# Reading an antibody interface with a Leptospira protein

The target is a Leptospira protein annotated as "polyketide cyclase/dehydrase and lipid transport", possibly one domain of it. The binder is an antibody Fv with a heavy chain (HC) and a light chain (LC), each numbered sequentially. All structures and binding effects here come from computation rather than experiment.

Target: MIETKVETLIHKPITEVFSYVRNMLNQTSYNKSIHSVEAINPEATEYKIKIDLGIFHLNEIYKIDEVKENKLIIASCTANGMKFTDRYEFIEDGNHCHLVISDKMELNGLFKLSEGLVKMNLKSQMNENLQSLKKNIESISL

Starting design: VH: DVQLQESGPSLVKPSQTLSLTCSVTGDSVTSGDWSWIRKFPGNRLEYMGYVDDDGDSYYNPSLKSRISITRDTSKNQYYLDLNSVTTEDTATYYCANLDNQYWGQGTLVTVSA VL: DIVLTQSPATLSVTPGNSVSLSCRASQSVNQHLHWYQQKSHESPRLLIKYVSILESGIPSRFRGRGRGTRFRLSINSVETEDFGMYFCQQLDPYTATFGGGTKLEIK

This is the structural model for those sequences.
Amino acid sequence: MIETKVETLIHKPITEVFSYVRNMLNQTSYNKSIHSVEAINPEATEYKIKIDLGIFHLNEIYKIDEVKENKLIIASCTANGMKFTDRYEFIEDGNHCHLVISDKMELNGLFKLSEGLVKMNLKSQMNENLQSLKKNIESISL
Amino acid sequence: DVQLQESGPSLVKPSQTLSLTCSVTGDSVTSGDWSWIRKFPGNRLEYMGYVDDDGDSYYNPSLKSRISITRDTSKNQYYLDLNSVTTEDTATYYCANLDNQYWGQGTLVTVSA
Amino acid sequence: DIVLTQSPATLSVTPGNSVSLSCRASQSVNQHLHWYQQKSHESPRLLIKYVSILESGIPSRFRGRGRGTRFRLSINSVETEDFGMYFCQQLDPYTATFGGGTKLEIK
Repeated sequence: MIETKVETLIHKPITEVFSYVRNMLNQTSYNKSIHSVEAINPEATEYKIKIDLGIFHLNEIYKIDEVKENKLIIASCTANGMKFTDRYEFIEDGNHCHLVISDKMELNGLFKLSEGLVKMNLKSQMNENLQSLKKNIESISL
Repeated sequence: DVQLQESGPSLVKPSQTLSLTCSVTGDSVTSGDWSWIRKFPGNRLEYMGYVDDDGDSYYNPSLKSRISITRDTSKNQYYLDLNSVTTEDTATYYCANLDNQYWGQGTLVTVSA
Repeated sequence: DIVLTQSPATLSVTPGNSVSLSCRASQSVNQHLHWYQQKSHESPRLLIKYVSILESGIPSRFRGRGRGTRFRLSINSVETEDFGMYFCQQLDPYTATFGGGTKLEIK
């Protein structure tokens, strides 16, 4: 089990931050690990994603499991030998948004051999992705 | 130091069960994944399966229901049983832990009438 | 089932020369492609893990590269201790597949 948490303050209203993050098509704009994202149902709650996690190249379904408007998004991906769950928490801070992103990853079977390689870089990579997300959102003109 | 040593018969008749033991010293069979791998006379390697740290076993689909890999935590050993062998099962059998790259020296098993 | 096809089956080389060994997968695989060496009367020895990461204690003359379905192991300036069998291995969560091997022998 690998657990990672990153957080930042985004200088935009919570509704703008939530809307940007809820649209999973935006992942390719800030997440270095995501090569492609495509909604596969009309509700846009299931996405076909191509993920590069270094030694893992996944082509799987990213599923939004829970949405609480302007508060919470929980999403997960299950692959053969791997499962991860992302938790996006949105906390209002005046006219700004405190965003907390948590990831919980399980490697199963023989893929457990790679746990050490994944652990070493995961938090740094998630921080980089979060800062890119922040930059993208704060650059949007209204 | 961790050592793995295969033991069992060197000759098995067709249709019998091939049974091998891997004795582990210096580490516990309850820690990590413990595999069986074989090398055929033509130098082809085949991964056969493993038993994990919880005692659950996973097998190469090509061996289907004729393989069993089990362990005995009190003896710190794990086992290979291969049912209904044919001459095509003649090979050098290795026990291994791939996570730590522990390998036994291998034991040749000949399947012959 | 994934099939790993190694070529050539036998490669003859004079020590000091460089060689490249090929491994081709029947379908696209993740970076879970590893290389083993096996000398006569020895157990397999891991050389390279995850396509390109050298296992501890392995000389830097060994290099791995590749992606998708095509992978290569290079040995720069082959030494006499390098002769033997070389196998690629693909790792799935609950099983593994080995290639047919390349025999590296003295010319």

The Fv straddles a target helix carrying L110, F111, K112, L113, S114 and L117. HC Y47, Y50 and D99 meet its leucines L110 and L113, while HC D53 forms a salt bridge with K112. LC CDR-L1 lies against target I55, F56 and H57, where a loop enters a strand. CDR-L2 reaches S114 and L117, and CDR-L3 covers the start of the helix and the loop at N80 and G81.

Each round edits the incumbent, the best design so far, and is judged against it. Residues marked HC or LC are the binder's, and unmarked ones are the target's.

## CDR-L1 and its neighbours

Q: Round 1 combines LC H32F in CDR-L1 with LC P93E in CDR-L3. What happens?

A: By the model, the variant is far less likely to bind. LC H32 lay against F56 and F111, while LC P93 fitted against N80, G81 and F111 and shared a backbone hydrogen bond with L110. The variant cannot be placed reliably, so its contacts are unknown and neither edit can be singled out.

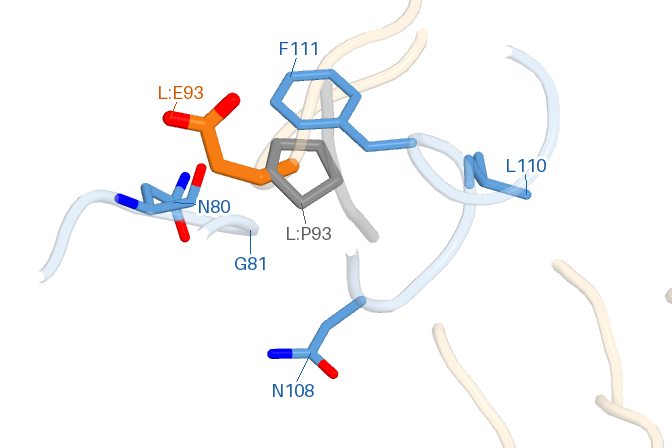
LC P93E, overlaid on the earlier pose near target N80, G81, L110 and F111, with the old side chain gray, the new one orange and target residues blue. Throughout, dashed lines are the polar contacts of just the one model drawn; the text follows the consensus of the predictions, so the two can differ.

Q: What follows from LC Q31D and LC Y94N in round 2?

A: Predicted binding becomes less likely. LC Q31 rested on I55 and H57, and LC Y94 covered G109. A charge beside greasy I55 or the loss of a ring could be costly, but the pose is too uncertain to tell.

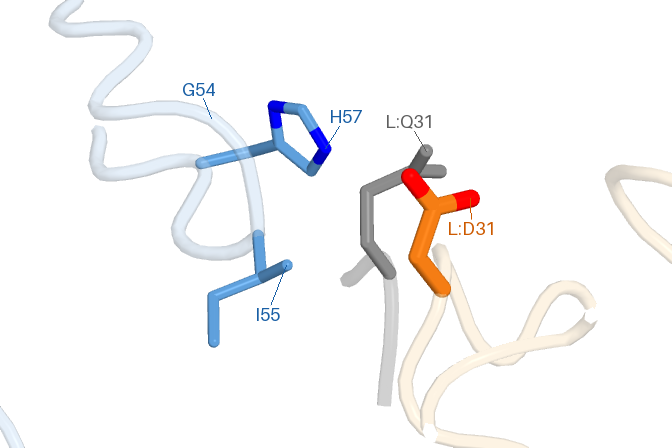
LC Q31D near target G54, I55 and H57.

Q: Round 3 pairs HC D53E in CDR-H2 with LC Q31L. How does it fare?

A: The model finds it much less likely to bind. One edit lengthens the acid that paired with K112, and the other removes a polar group beside H57. No dependable pose emerges to show which matters.

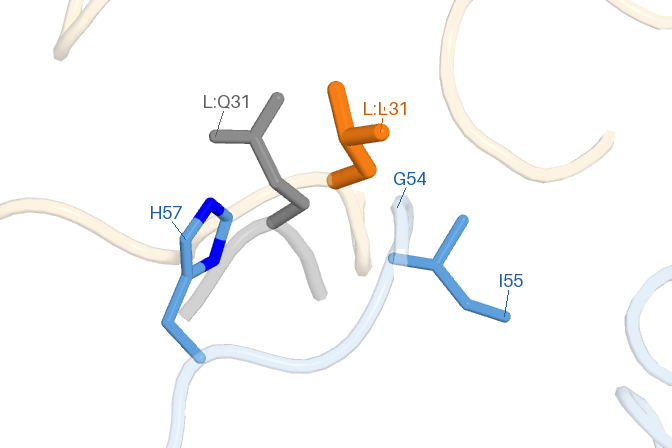
LC Q31L near target G54, I55 and H57.

## Around the start of the target helix

Q: What does HC D33F, in CDR-H1, do in round 4?

A: It makes the design far more likely to bind, by the model, and is carried forward. The aspartate only grazed G109 and L110, whereas the phenylalanine lies against G109, L110, K112 and L113. A nonpolar ring probably suits these leucines and the lysine's hydrocarbon stem better than a short acid does. Elsewhere, LC I53 gains contact with L117 and LC L91 loses L110.

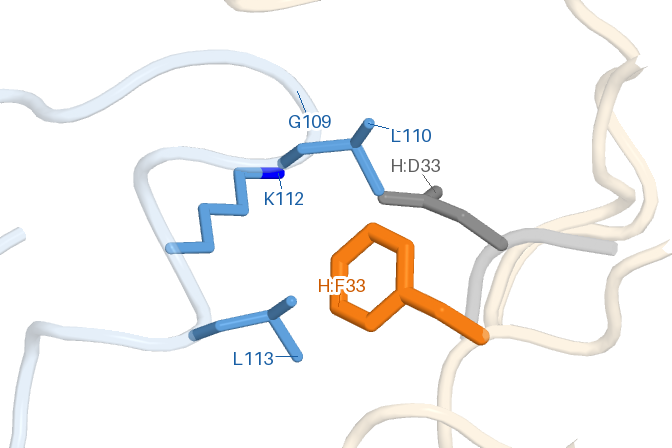
HC D33F with target G109, L110, K112 and L113.

Q: Round 5 tries LC H32F with LC Y94N. What is the result?

A: This pair is less likely to bind in the model. LC F32 keeps F56 and F111 and adds I55, but LC N94 gives up G109 and only brushes L110. HC Y50 and LC Y50 gain hydrogen bonds to the L110 backbone and S114, respectively. Losing the tyrosine's cover may outweigh these additions, though that edit is not isolated.

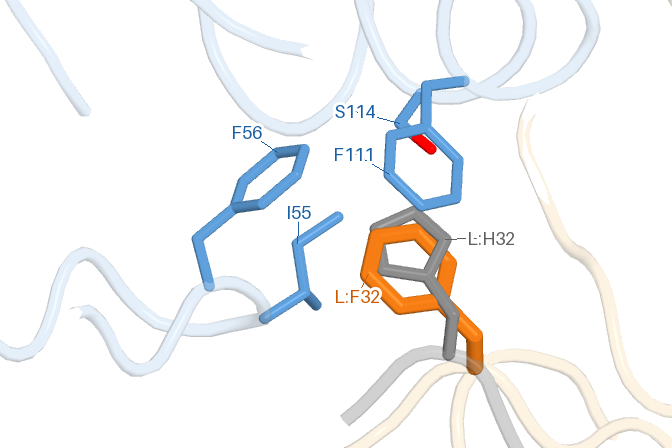
LC H32F with target I55, F56, F111 and S114.

Q: How does round 6 go, with HC Y50W in CDR-H2?

A: The modelled chance of binding falls. Tryptophan meets L110 just as tyrosine did, and LC Y50 gains a hydrogen bond to S114. The bigger ring finds no new partner, but the contacts do not explain the drop.

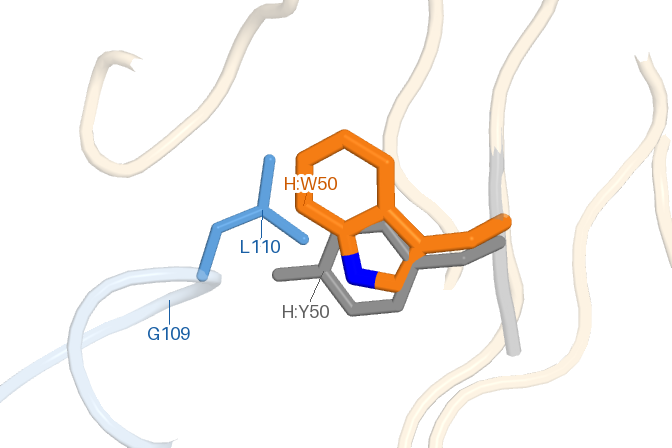
HC Y50W beside target G109 and L110.

## The third CDRs and CDR-L1

Q: Round 7 joins HC Q101E in CDR-H3 to LC P93E. What comes of it?

A: Binding is less likely, the model says. HC residue 101 has no lasting target contact in either form. LC E93 keeps G81, F111 and the backbone bond to L110, and trades N80 for contact and a hydrogen bond with N108. That may not repay the loss of proline's rigidity or the placing of a charge beside F111.

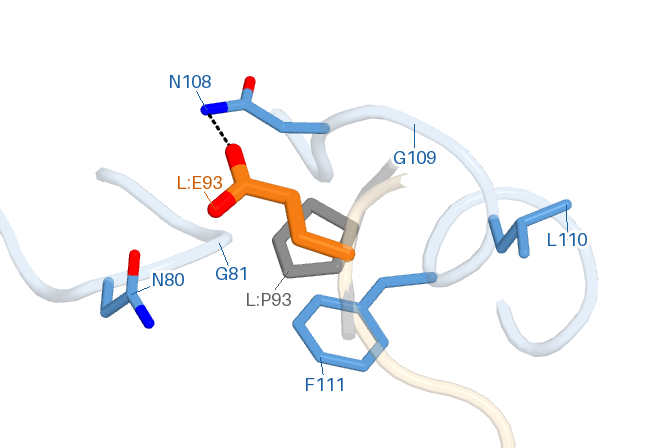
LC P93E with target N80, G81, N108, L110 and F111.

Q: And if LC P93E comes with HC N100G, as in round 8?

A: The variant is far less likely to bind, by the model, and has no trustworthy pose. HC N100 had no regular contact with the target. Since only the heavy-chain edit differs from round 7, the steeper fall suggests that glycine unsettles CDR-H3, next to where HC D99 meets L113.

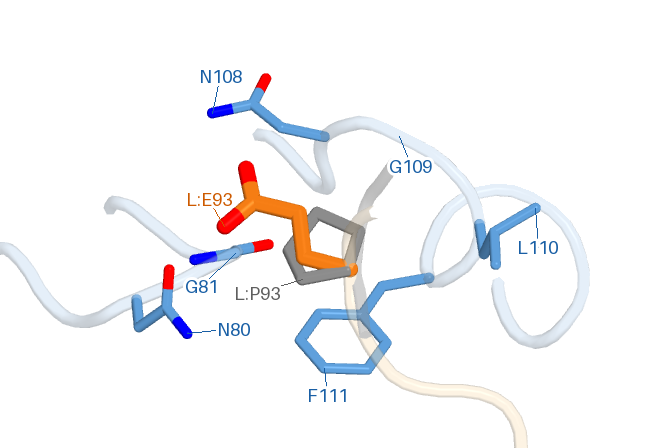
LC P93E near target N80, G81, N108, L110 and F111.

Q: What do LC H32W and LC D92Y bring in round 9?

A: They leave the design less likely to bind, as modelled. LC W32 retains F56 and F111, adds I55, L110 and S114, and hydrogen-bonds to the I55 backbone. LC D92 skimmed N80, L110 and F111, while LC Y92 skims only N80. Additions elsewhere include the salt bridge from HC D53 to K112. The contacts leave the loss unexplained: a busier interface need not be a better one.

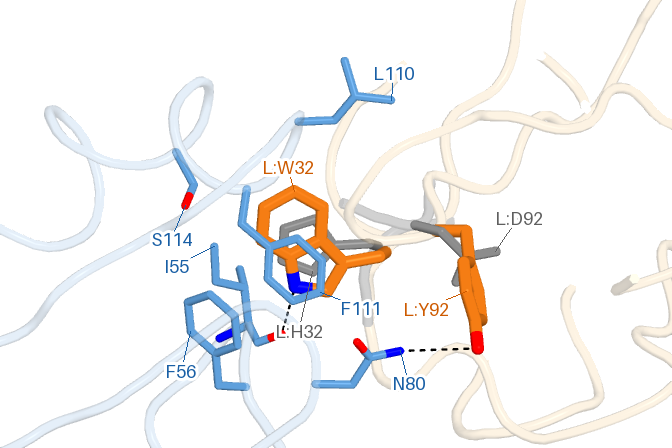
LC H32W and LC D92Y with target I55, F56, N80, L110, F111 and S114.

Q: Round 10 makes the adjacent edits LC Q31S and LC H32F. Where does that lead?

A: The model rates the pair more likely to bind, and both edits join HC D33F in the incumbent. LC Q31 simply leaned on I55 and H57. LC S31 still touches I55, forms a backbone-to-backbone hydrogen bond with it, and hydrogen-bonds to H57. LC F32 adds I55 to the histidine's F56 and F111. A small polar residue beside a nonpolar ring seems to match this exposed backbone and greasy patch, but the credit belongs to the pair.

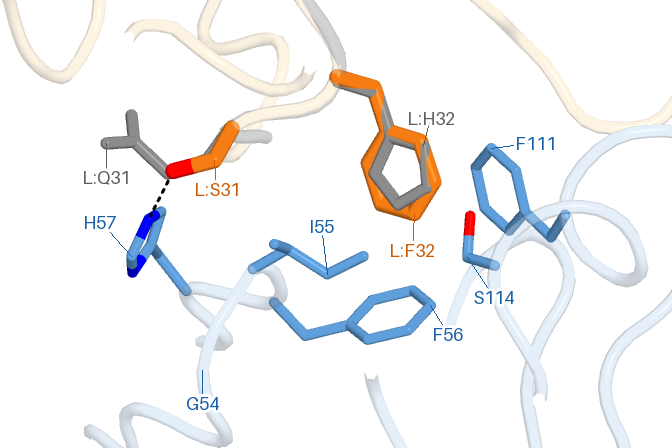
LC Q31S and LC H32F with target I55, F56, H57 and F111.

## CDR-L2 and the rim

Q: What is the effect of LC I53V and LC T95A in round 11?

A: The predicted likelihood of binding hardly moves, so the incumbent stays. The shorter LC V53 lets go of L117, and LC residue 95 remains at the fringe of L110. Contacts appear from HC L98 to L113, LC S31 to H57 and LC F32 to L110. Either the L117 contact matters little or these offset its loss.

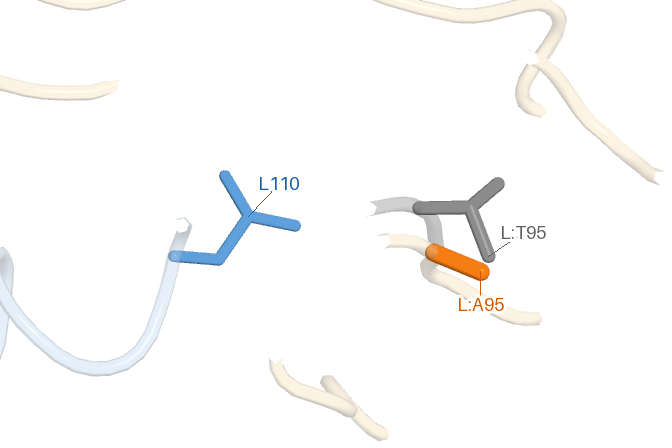
LC T95A beside target L110.

Q: Round 12 makes LC L54R in CDR-L2. What is the verdict?

A: The variant is about as likely to bind as the incumbent, by the model, and is not kept. Neither side chain holds a contact with the target, which probably explains why the new charge is tolerated.

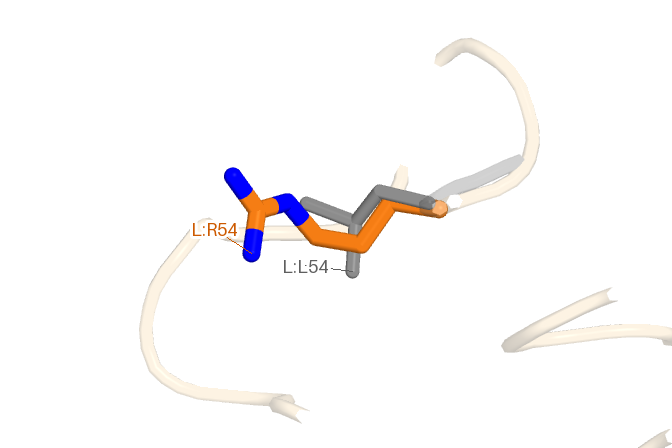
LC L54R, with no target residue close enough to be drawn.

## CDR-L3 and the target's loops

Q: How does LC Y94P fare in round 13?

A: Binding becomes far less likely in the model, with no reliable pose. Proline removes the ring that covered G109 and constrains the backbone beside LC P93. Both asparagine variants also lost ground, which is consistent with a role for the tyrosine itself.

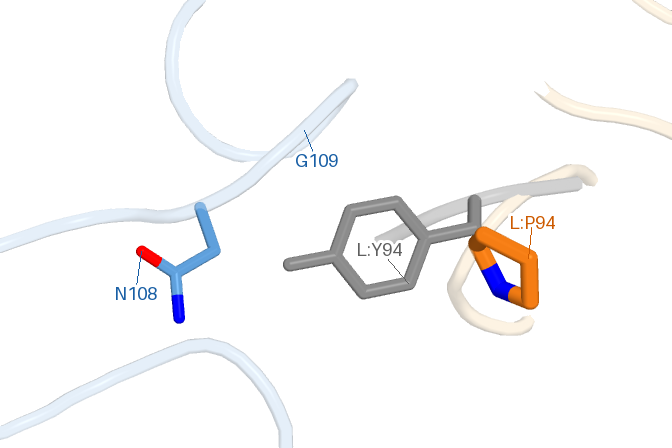
LC Y94P, overlaid on the earlier pose near target N108 and G109.

Q: Round 14 combines LC Y50F with LC P93W. What does the model say?

A: It judges the variant much less likely to bind and cannot settle on a pose. LC Y50, which lay across I55, S114 and L117, loses its hydroxyl. Tryptophan may also be too bulky for proline's place against N80, G81 and F111, but the effects cannot be separated.

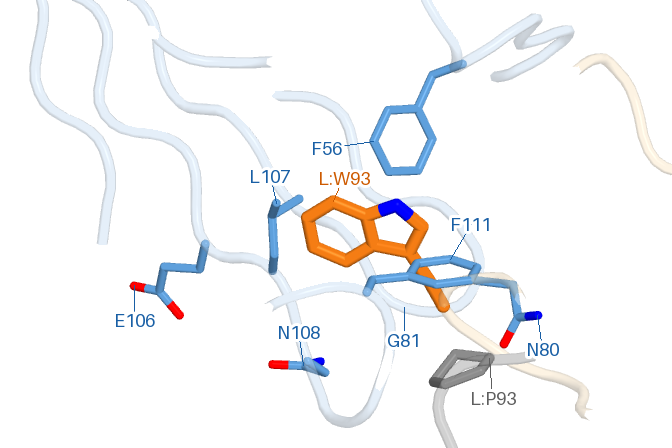
LC P93W, overlaid on the earlier pose near target N80, G81, N108 and F111.

Q: What about LC P93M with LC T95F in round 15?

A: The computed chance of binding drops sharply. LC M93 keeps proline's contacts and adds N108, while LC F95, like the threonine, scarcely reaches L110. Between them, LC Y94 loses G109, hinting that the loop has changed shape.

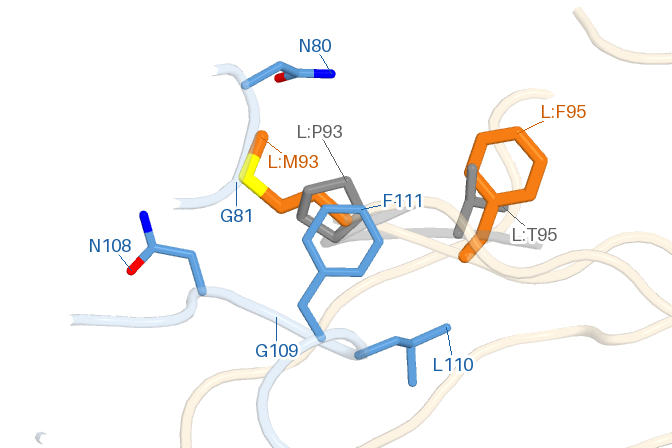
LC P93M and LC T95F with target N80, G81, N108, G109, L110 and F111.

## CDR-L1 and the target strand

Q: What does LC S31I do in round 16?

A: By the model, it makes binding far less likely. Isoleucine still touches I55, but the hydrogen bonds to H57 and the I55 backbone disappear, and LC Y50 loses I55. A branched, nonpolar side chain cannot replace serine's hydroxyl and probably holds the backbones apart.

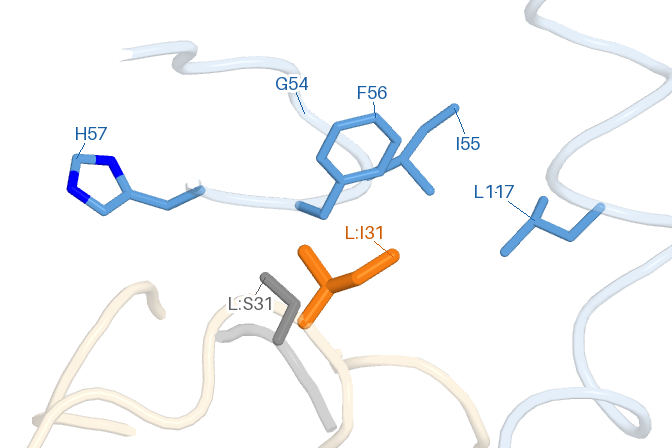
LC S31I with target I55, F56 and H57.

Q: Round 17 pairs LC F32S with LC I53P. How does it turn out?

A: This variant is much less likely to bind, according to the model. Where LC F32 nestled among I55, F56 and F111, serine only grazes I55 and F111. LC P53 loses L117, and LC N30 loses its hydrogen bond to the H57 backbone. Emptying the greasy patch is a plausible cause, though proline may also distort CDR-L2.

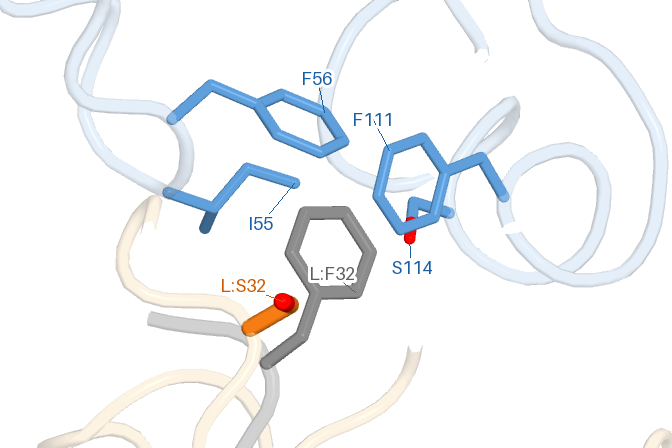
LC F32S with target I55, F56, F111 and S114.

## What this target wants

The best design is the round 10 incumbent, carrying HC D33F, LC Q31S and LC H32F. By the model, it is far more likely to bind than the start, and its interface is predicted with confidence.

Final design: VH: DVQLQESGPSLVKPSQTLSLTCSVTGDSVTSGFWSWIRKFPGNRLEYMGYVDDDGDSYYNPSLKSRISITRDTSKNQYYLDLNSVTTEDTATYYCANLDNQYWGQGTLVTVSA VL: DIVLTQSPATLSVTPGNSVSLSCRASQSVNSFLHWYQQKSHESPRLLIKYVSILESGIPSRFRGRGRGTRFRLSINSVETEDFGMYFCQQLDPYTATFGGGTKLEIK

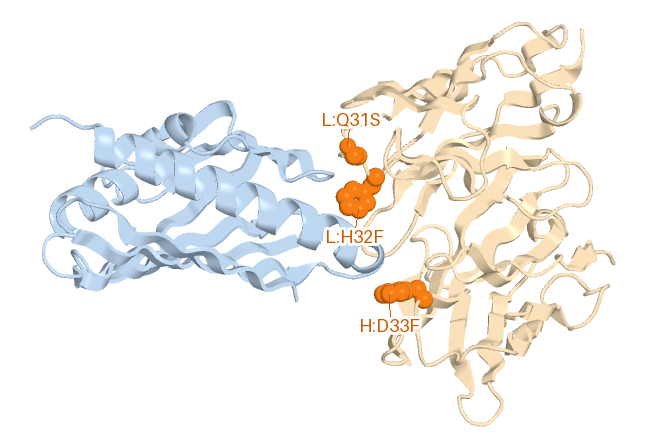
The whole final complex, with the target pale blue, the binder pale orange and side chains that differ from the start as orange spheres.

The predictions favor nonpolar cover for the target helix, most clearly phenylalanine at HC 33 against G109, L110, K112 and L113. At the strand, they favor a small hydrogen-bonding serine at LC 31, paired with phenylalanine at LC 32 among I55, F56 and F111. LC N30 holds the H57 backbone alongside them.

They also favor keeping HC Y50 on L110, LC Y50 across I55, S114 and L117, LC P93 by N80, G81 and F111, and LC Y94 over G109. LC 53 and 54 appear more forgiving, accepting valine and arginine.

The edits to avoid on their own evidence are isoleucine at LC 31, proline at LC 94 and tryptophan at HC 50. Every variant replacing LC P93 is also predicted to fare worse, as are those with tryptophan or serine at LC 32 or glycine at HC 100, although each of these carried a second edit.